# Sequence changes in a minibinder against a Bacillales oxidoreductase

The target is an NAD(P)-dependent oxidoreductase from Bacillales, or possibly one domain of it, and the binder is an 86-residue miniprotein.

Target sequence: DDIEDLDVVVNACGAPLGEEEAHVEAGRALIKLLKEVDTRVIVVGGAGSLFVDEAHTTRVLETPDFPDMFKPTAKGQGRNLQDLQDSEGITWTFVSPSAEFDAEGKRTGSYTLGKDELLVNSQGNSYISYADYAIAIVDEAENVAHINERFTVVGEQV

Starting binder: MKRISKLSEEEIERLLRRHGTSFEGMLILARLIADIARKRLPRPIQVRKLKEEERGFFALAPISRKGRDRSDFSLDDFFREFFKRL

Folding the sequences together gives this model.
């Protein structure tokens, strides 16, 4: 089909709470479809698979205060990341938001990049608005910097 | 944390948008991405949910490496075909 003519596909799979497998199924379907295809996938990821410690022994979703209602989604997103990391023959980027991912947050126009550890902003909060996260997605689509890796972003709350 | 069984559907939706990835939240995010991309990338993108499973897939579709015009690309047709192969 025509997917190999696209430069970038963004996977922003949404699913009801408690639907861990929906995230996994969608992610695996895209991996299968994009195998040996030049089209890049950028995944709207989750913060649950980020590490809270420098030794990378504890993920955000494994912390005692992580809300139970978000665990299935975080696990599904984390399994998608693992499937991507185990994959070959596709070009992917997984972008983890901050722990607080605010649909109603204001645009500031900036964000701070990280790798696999949960970031905090100047106020000590792991926060990013959808508006600033969207800028990071388009920045990565336009200026390729993170092939076959996960990165994370944190923003300021104004 | 409040028990979600005592919240209205509207309050539940707001919580999901604020603290997680819900279908509605991902549509909002996709539209924000599309708006930014439209101003910065040379080709329009289409943002759609899949009718049968309401999943938030979409494509950023600048001109392909083969130079074809993708302005008439149907995201519905793309994902409909994609899910038939599962």
């Amino acid at each position: 089909d025509d997917i190999e003519d696209l430069d970038v596909v963004v996977n922003a799979c949404g699913a009801p709470l408690g639907e861990e497998e929906a995230h996994v199924e969608a992610g695996r379907a895209l991996i299968k479809l994009l195998k040996e295809v030049d089209t890049r996938v950028i995944v709207v990821g989750g913060a649950g698979s980020l590490f809270v410690d420098e030794a990378h022994t504890t993920r955000v979703l494994e912390t005692p205060d992580f809300p139970d209602m978000f665990k299935p989604t975080a696990k599904g997103q984390g399994r998608n990341l693992q499937d991507l990391q185990d994959s070959e023959g596709i070009t992917w980027t997984f972008v983890s938001p901050s722990a607080e991912f605010d649909a109603e947050g204001k645009r500031t126009g900036s964000y701070t990049l990280g790798k696999d550890e949960l970031l905090v902003n100047s106020q000590g909060n792991s926060y990013i608005s959808y508006a600033d996260y969207a800028i990071a997605i388009v920045d990565e689509a336009e200026n390729v910097a993170h092939i076959n890796e996960r990165f994370t972003v944190v923003g300021e709350q104004v | 944390m409040k028990r979600i069984s005592k919240l209205s559907e509207e309050e539940i939706e707001r919580l999901l948008r604020r603290h997680g990835t819900s279908f509605e939240g991902m549509l909002i995010l996709a539209r924000l991405i599309a708006d930014i991309a439209r101003k910065r990338l040379p080709r329009p993108i289409q943002v759609r949910k899949l009718k049968e499973e309401e999943r938030g897939f979409f494509a950023l579709a600048p001109i392909s490496r083969k130079g074809r015009d993708r302005s008439d690309f149907s995201l519905d047709d793309f994902f409909r075909e994609f899910f038939k192969r599962l």

The site combines a target strand around V8–V10, the loop after it, and helices bearing A26–L33 and Y130–E142. Initially, the binder's second strand pairs with the target strand, its second helix lies along target Y130–E142, and its third helix meets target A29–L33. All structures and outcomes are computed, with none measured by experiment. Each mutant is compared with the reference, the best design so far.

## 1. L29F and S64D

Carrying L29F and S64D, the binder is predicted to be impaired in binding relative to the starting design. Binder L29 originally nestles among target V44, F101, Y130, Y133 and A134, while binder S64 touches target D5. The mutant cannot be placed reliably, so its contacts are unknown. Phenylalanine may crowd the hydrophobic pocket, or aspartate may repel target D5.

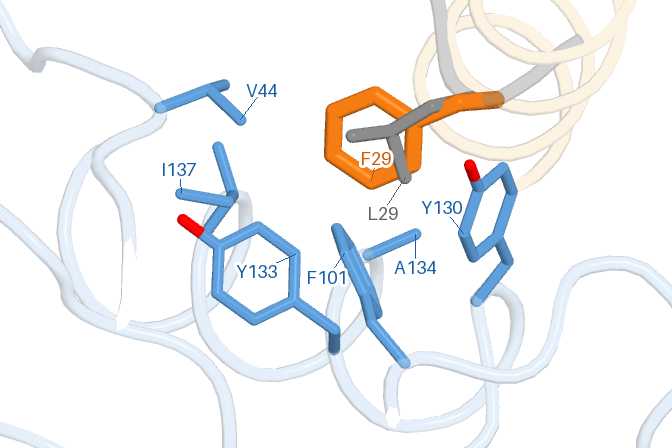
Binder L29F near target V44, F101, Y130 and Y133, with the old side chain gray, the new one orange and target residues blue. Only one of the repeated predictions is pictured each time, with dashes for its possible hydrogen bonds; some don't hold up in repeat predictions, and the text doesn't count them.

## 2. P44K and A59I

P44K with A59I appears, in the model, to improve binding. Binder position 44 makes no lasting target contact as either residue. In the pairing strand, A59 only grazes target L6 and V8–V10, whereas I59 rests against V10, although binder F58 loses its backbone hydrogen bond there. A larger, strand-favoring side chain plausibly suits this nonpolar surface, but neither change is tested alone. Both are carried forward.

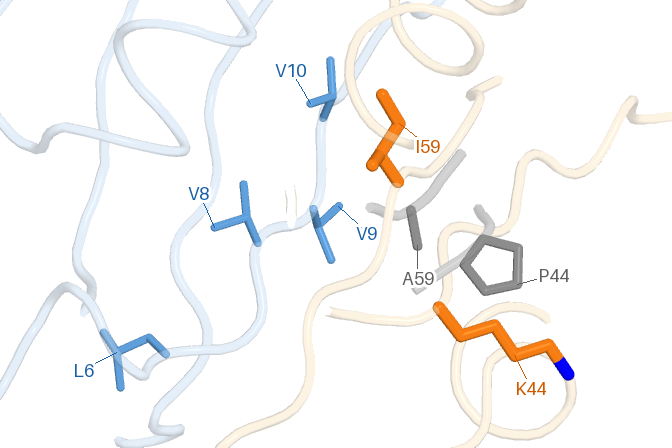
Binder A59I and P44K, with target L6, V8, V9 and V10.

## 3. G25N, F58V and P62F

When introduced together, G25N, F58V and P62F improve predicted binding. Binder N25 lies against target Y130, which glycine hardly reached. Position 58 trades contacts with target V9 and L30 for a backbone hydrogen bond to A12. Binder P62 only brushed target D7, but F62 bonds to the V8 backbone and touches V8, V10 and A141. Replacing proline supplies a backbone NH, which may aid strand pairing, though credit cannot be divided. This mutant becomes the reference.

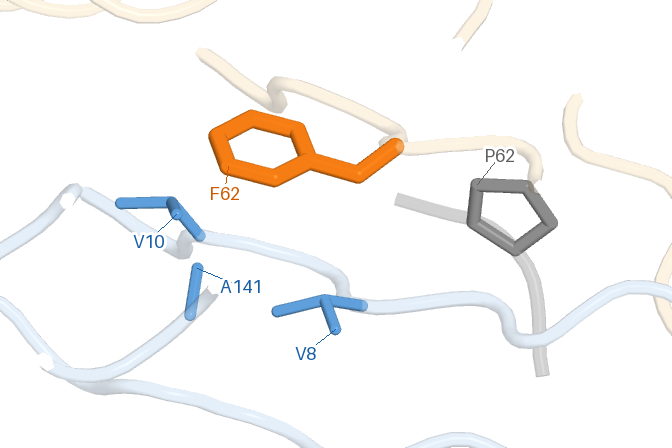
Binder P62F with target V8, V10 and A141, the old binder overlaid on the new pose.

## 4. L16D, L60S and S71Y

The L16D/L60S/S71Y mutant shows poorer predicted binding. Binder L16 covers target L17, M69 and F70, a nonpolar patch that aspartate scarcely engages. Binder S60 gives up leucine's side-chain contact with target V10 but adds hydrogen bonds to N11 and A12. Position 71 stays off the target, and the pose shifts. Placing a charge at the nonpolar patch is one possible cause, and the reference stands.

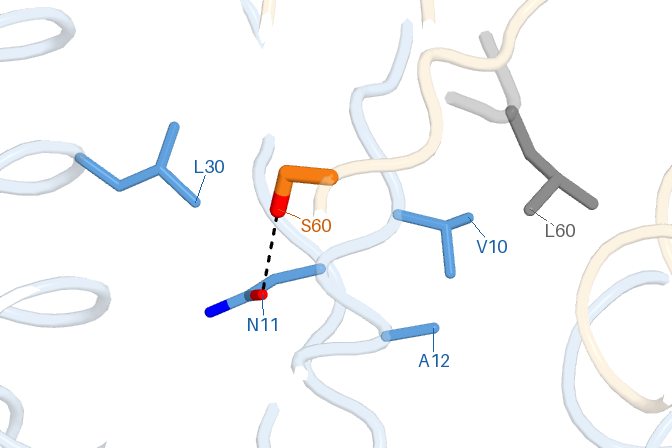
Binder L60S with target V10, N11, A12 and L30, the old binder overlaid on the new pose.

## 5. T21P, L60N and R85L

Modeling suggests that, with T21P, L60N and R85L, the binder roughly retains its affinity. Binder P21 keeps the backbone bond to target A15 and adds contact with F70 and T73. Binder N60 loses leucine's hold on target V10, and L85 keeps target A29 and K32 but not L33. Gains and losses may cancel, and the changes are not kept.

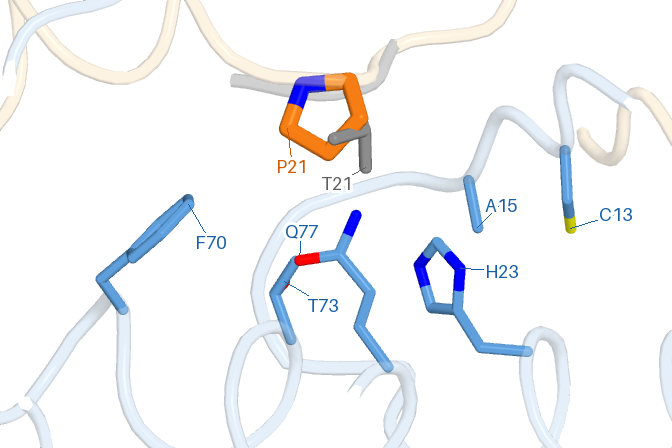
Binder T21P with target A15, F70, T73 and their neighbors.

## 6. F62L

The F62L mutant is classified as affinity-neutral by prediction. Binder L62 touches target L6 and V9 in place of V8, V10 and A141, and the backbone bond to V8 is lost. Binder A61 and I63 pick up target V10 and V8, and I63 bonds to the D7 backbone. The strand seems able to resettle without an aromatic ring here. The reference keeps F62.

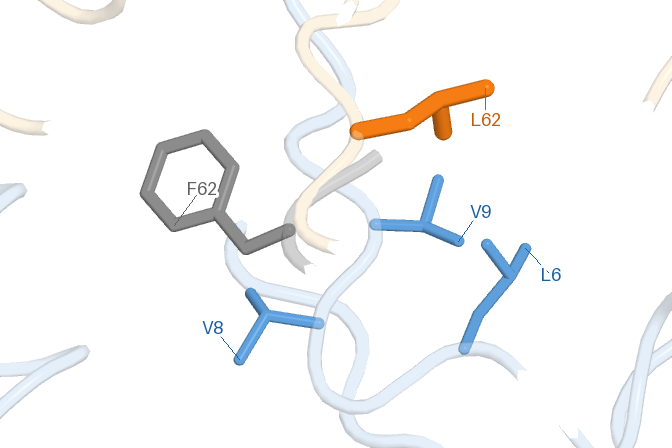
Binder F62L with target L6, V8 and V9, the old binder overlaid on the new pose.

## 7. M26R and V58E

With M26R and V58E, the binder is expected to bind less well than the reference. Binder M26 touches target A12 and G14, whereas arginine reaches C13, G14 and V44. Binder E58 loses valine's backbone bond to target A12. Both changes bring charge to a largely uncharged surface, where shedding water may be costly. Neither is kept.

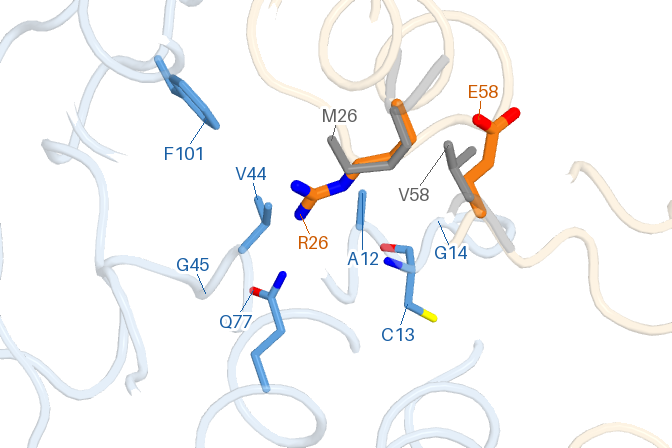
Binder M26R and V58E near target A12, C13, G14 and V44.

## 8. L16M and F57L

L16M with F57L appears to have no effect on computed binding. Binder M16 retains target L17 and F70 but not M69, and binder L57 retains target C13 but not A26. Both replacements remain hydrophobic, which may be why they are tolerated. The reference is unchanged.

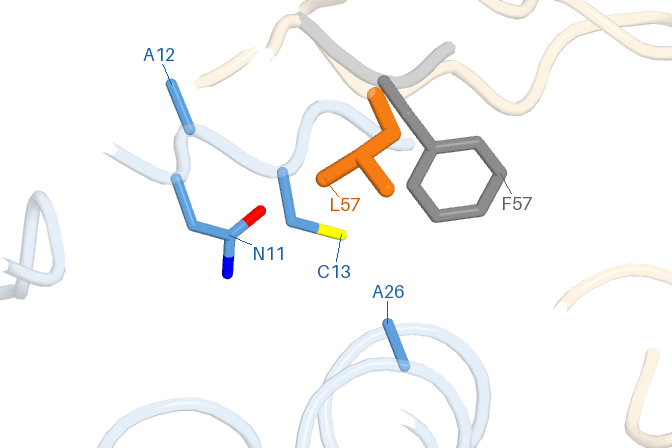
Binder F57L with target N11, A12, C13 and A26.

## 9. T21K, N25Q and R43L

When introduced into this binder, T21K, N25Q and R43L leave predicted binding about the same. Binder K21 keeps the backbone bond to target A15, touches V44 and Q77, and hydrogen-bonds to the V44 backbone. Binder Q25 meets target Y130 as asparagine did, while position 43 loses a marginal contact with target L6. The added contacts bring no evident net benefit, and the changes are dropped.

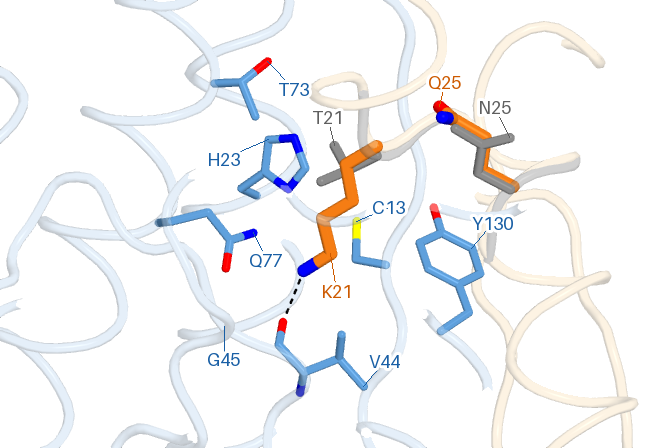
Binder T21K and N25Q near target V44, Q77 and Y130.

## 10. F57M and L60S

The F57M/L60S mutant shows weaker binding in the model. Binder M57 preserves phenylalanine's contacts with target C13 and A26, but S60 loses both the backbone bond and the side-chain contact with target V10. A looser strand is a possible explanation, yet L60N loses the same contacts in the neutral mutant 5, so the cause is uncertain. The reference stands.

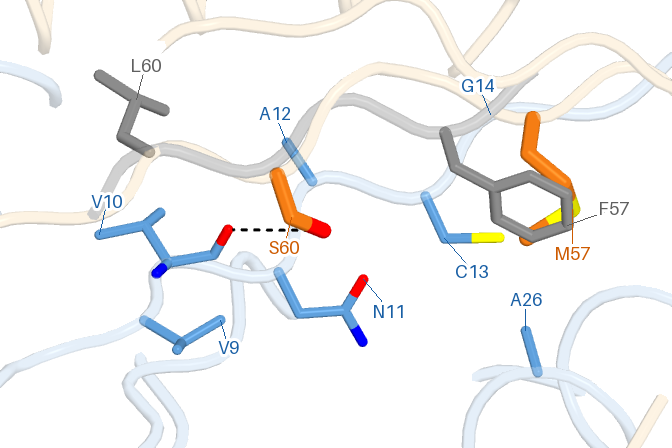
Binder F57M and L60S along target V9–G14 and A26.

## 11. L86A

Modeling suggests that L86A leaves affinity essentially intact. The binder's terminal leucine touches target E25 and A26, whereas alanine has no stable partner. Binder R85 also leaves target A29, K32 and L33, while binder R55 gains a salt bridge to target E19. The binder's tip therefore seems to contribute little, unless that bridge compensates. The change is not kept.

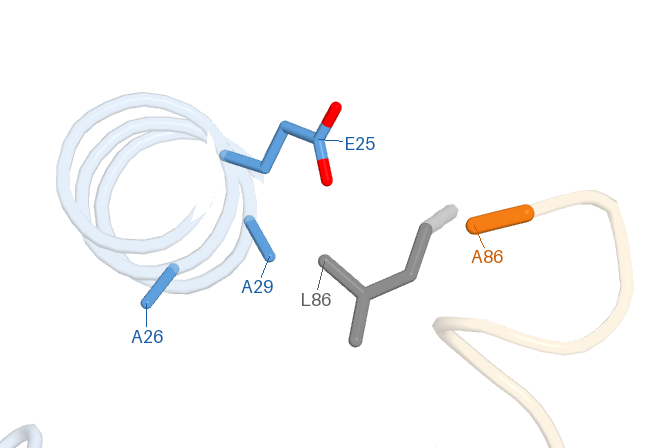
Binder L86A with target E25, A26 and A29.

## 12. R40H and F78I

The R40H/F78I mutant is predicted to be affinity-reducing. Binder R40 lies on target V138 and forms salt bridges with D139 and E142, whereas the shorter, mostly neutral histidine only skims E142. Binder I78 keeps target L33 but loses L30. Poorer charge pairing, reduced hydrophobic cover, or both could be responsible, and the reference stands.

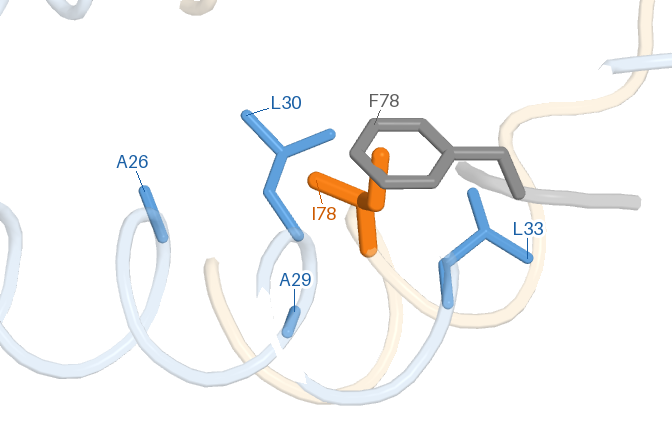
Binder F78I near target L30 and L33, the old binder overlaid on the new pose.

## 13. A61V

Carrying A61V, the binder is greatly improved in predicted binding. Binder A61 only grazes target V8, but V61 sits against V10 and hydrogen-bonds to its backbone. Binder I59 gains contact with target A12 and a backbone bond to C13, and binder L60 now reaches C13 too. Valine's β-branched side chain favors strand geometry and probably settles the pairing into a better alignment. This isolated change is carried forward.

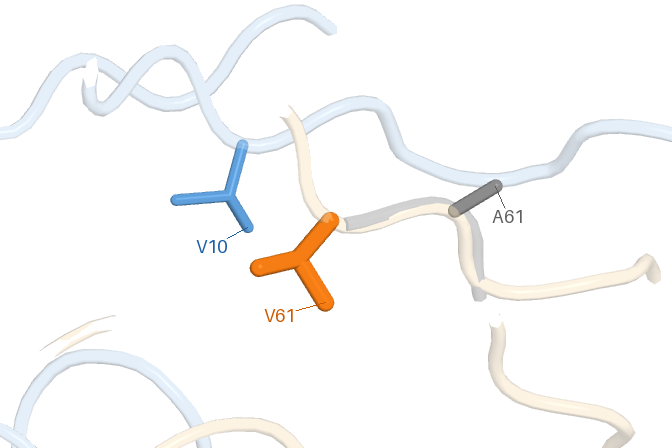
Binder A61V with target V10, the old binder overlaid on the new pose.

## 14. K66G and F82L

K66G with F82L appears to impair modeled binding severely. Binder position 66 has no persistent target contact either way, and L82 touches target A29, L30 and L33 just as phenylalanine does. These local contacts do not explain the large loss. Farther away, binder I59 and L60 lose their links to target C13, hinting at an indirect effect on the strand. Neither change is kept.

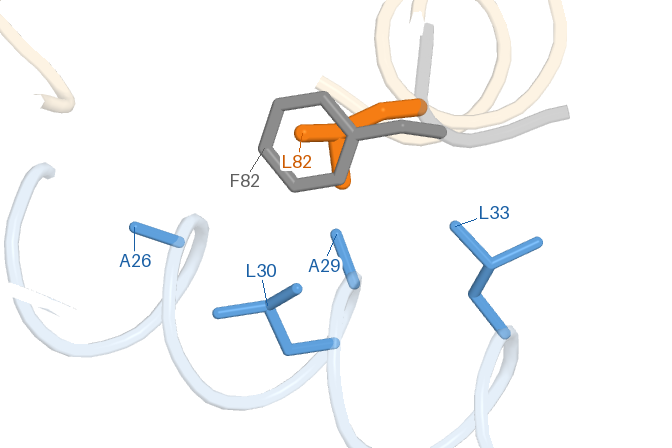
Binder F82L with target A26, A29, L30 and L33.

## 15. L7V, F57Q and L60A

When introduced together, L7V, F57Q and L60A reduce predicted binding. Binder V7 gains contacts with target V52 and T63. Binder Q57 keeps the backbone bond to target G14 but loses the ring's contacts with C13–A15, and A60 gives up leucine's contacts with target V9, N11 and C13. The bond from binder I59 to target C13 also disappears. Thinner hydrophobic cover along the strand may be responsible, and the reference stands.

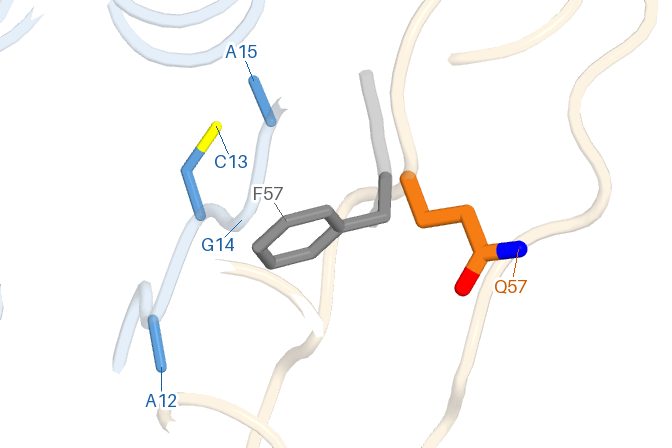
Binder F57Q with target A12, C13, G14 and A15.

## 16. L32I

The L32I mutant shows poorer computed binding. Binder L32 leans on target Y130, whereas isoleucine touches A134 instead, and binder I59 loses its hold on target A12 and C13. Since the residues are isomers, shape probably matters here, and β-branching may suit this helix less well. Leucine is retained.

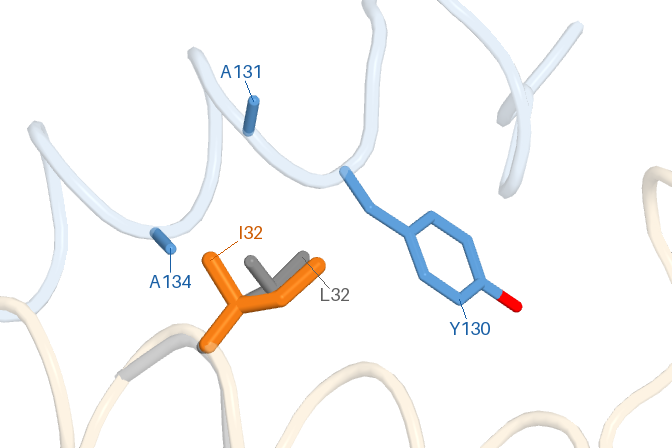
Binder L32I with target Y130, A131 and A134.

## 17. S22A

Modeling suggests that, with S22A, the binder loses affinity. Neither residue holds a target contact, so no direct interaction explains the result. Serine may help organize the loop before the binder's second helix. Elsewhere, binder R43 loses its salt bridge and I63 its backbone bond to target D7, although other hydrogen bonds form nearby. Serine is retained.

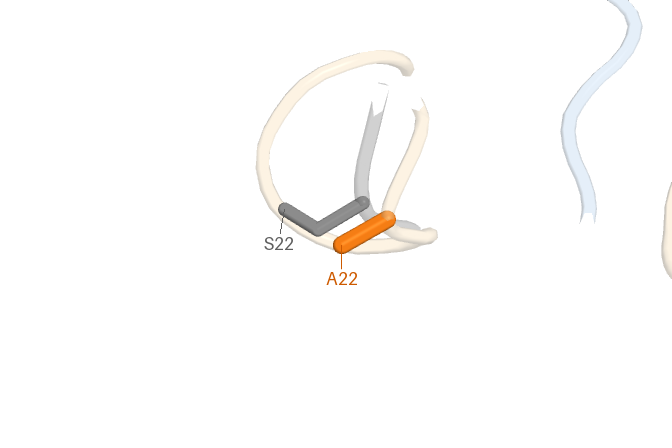
Binder S22A, with no target residue close enough to be drawn.

## What the predictions favor

The best design is mutant 13, which carries G25N, P44K, F58V, A59I, A61V and P62F and is predicted to bind far better than the start.

Final binder: MKRISKLSEEEIERLLRRHGTSFENMLILARLIADIARKRLPRKIQVRKLKEEERGFVILVFISRKGRDRSDFSLDDFFREFFKRL

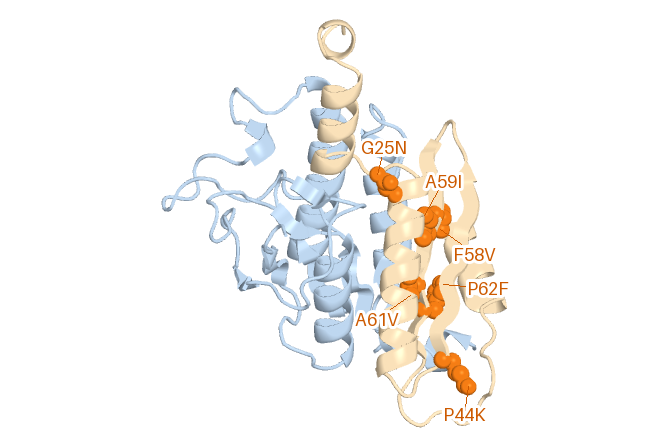
The final complex, with the target pale blue, the binder pale orange and changed side chains as orange spheres.

The predictions favor a hydrophobic binder strand at positions 57–63, paired with the backbone of target D7–G14. Valine at 61 has the clearest support, I59 accompanies it, and position 62 accepts leucine or phenylalanine in the earlier reference.

In the binder's second helix, the models favor aliphatic L29, L32, I33 and I36 against target Y130–V138, with R40 beside the acidic D139 and E142. Binder L16 supplies nonpolar contact with target L17, and F78 and F82 cover the target helix around L33. Binder R68 and R70 pair with target D5, though neither is varied.

L32I and S22A are each disfavored alone. Other cautions rest on combined changes: avoid new charges at binder positions 16, 26, 58 and 64, extra bulk at 29, glycine at 66, serine or alanine at 60, glutamine at 57, and smaller side chains at 40, 78 and 82.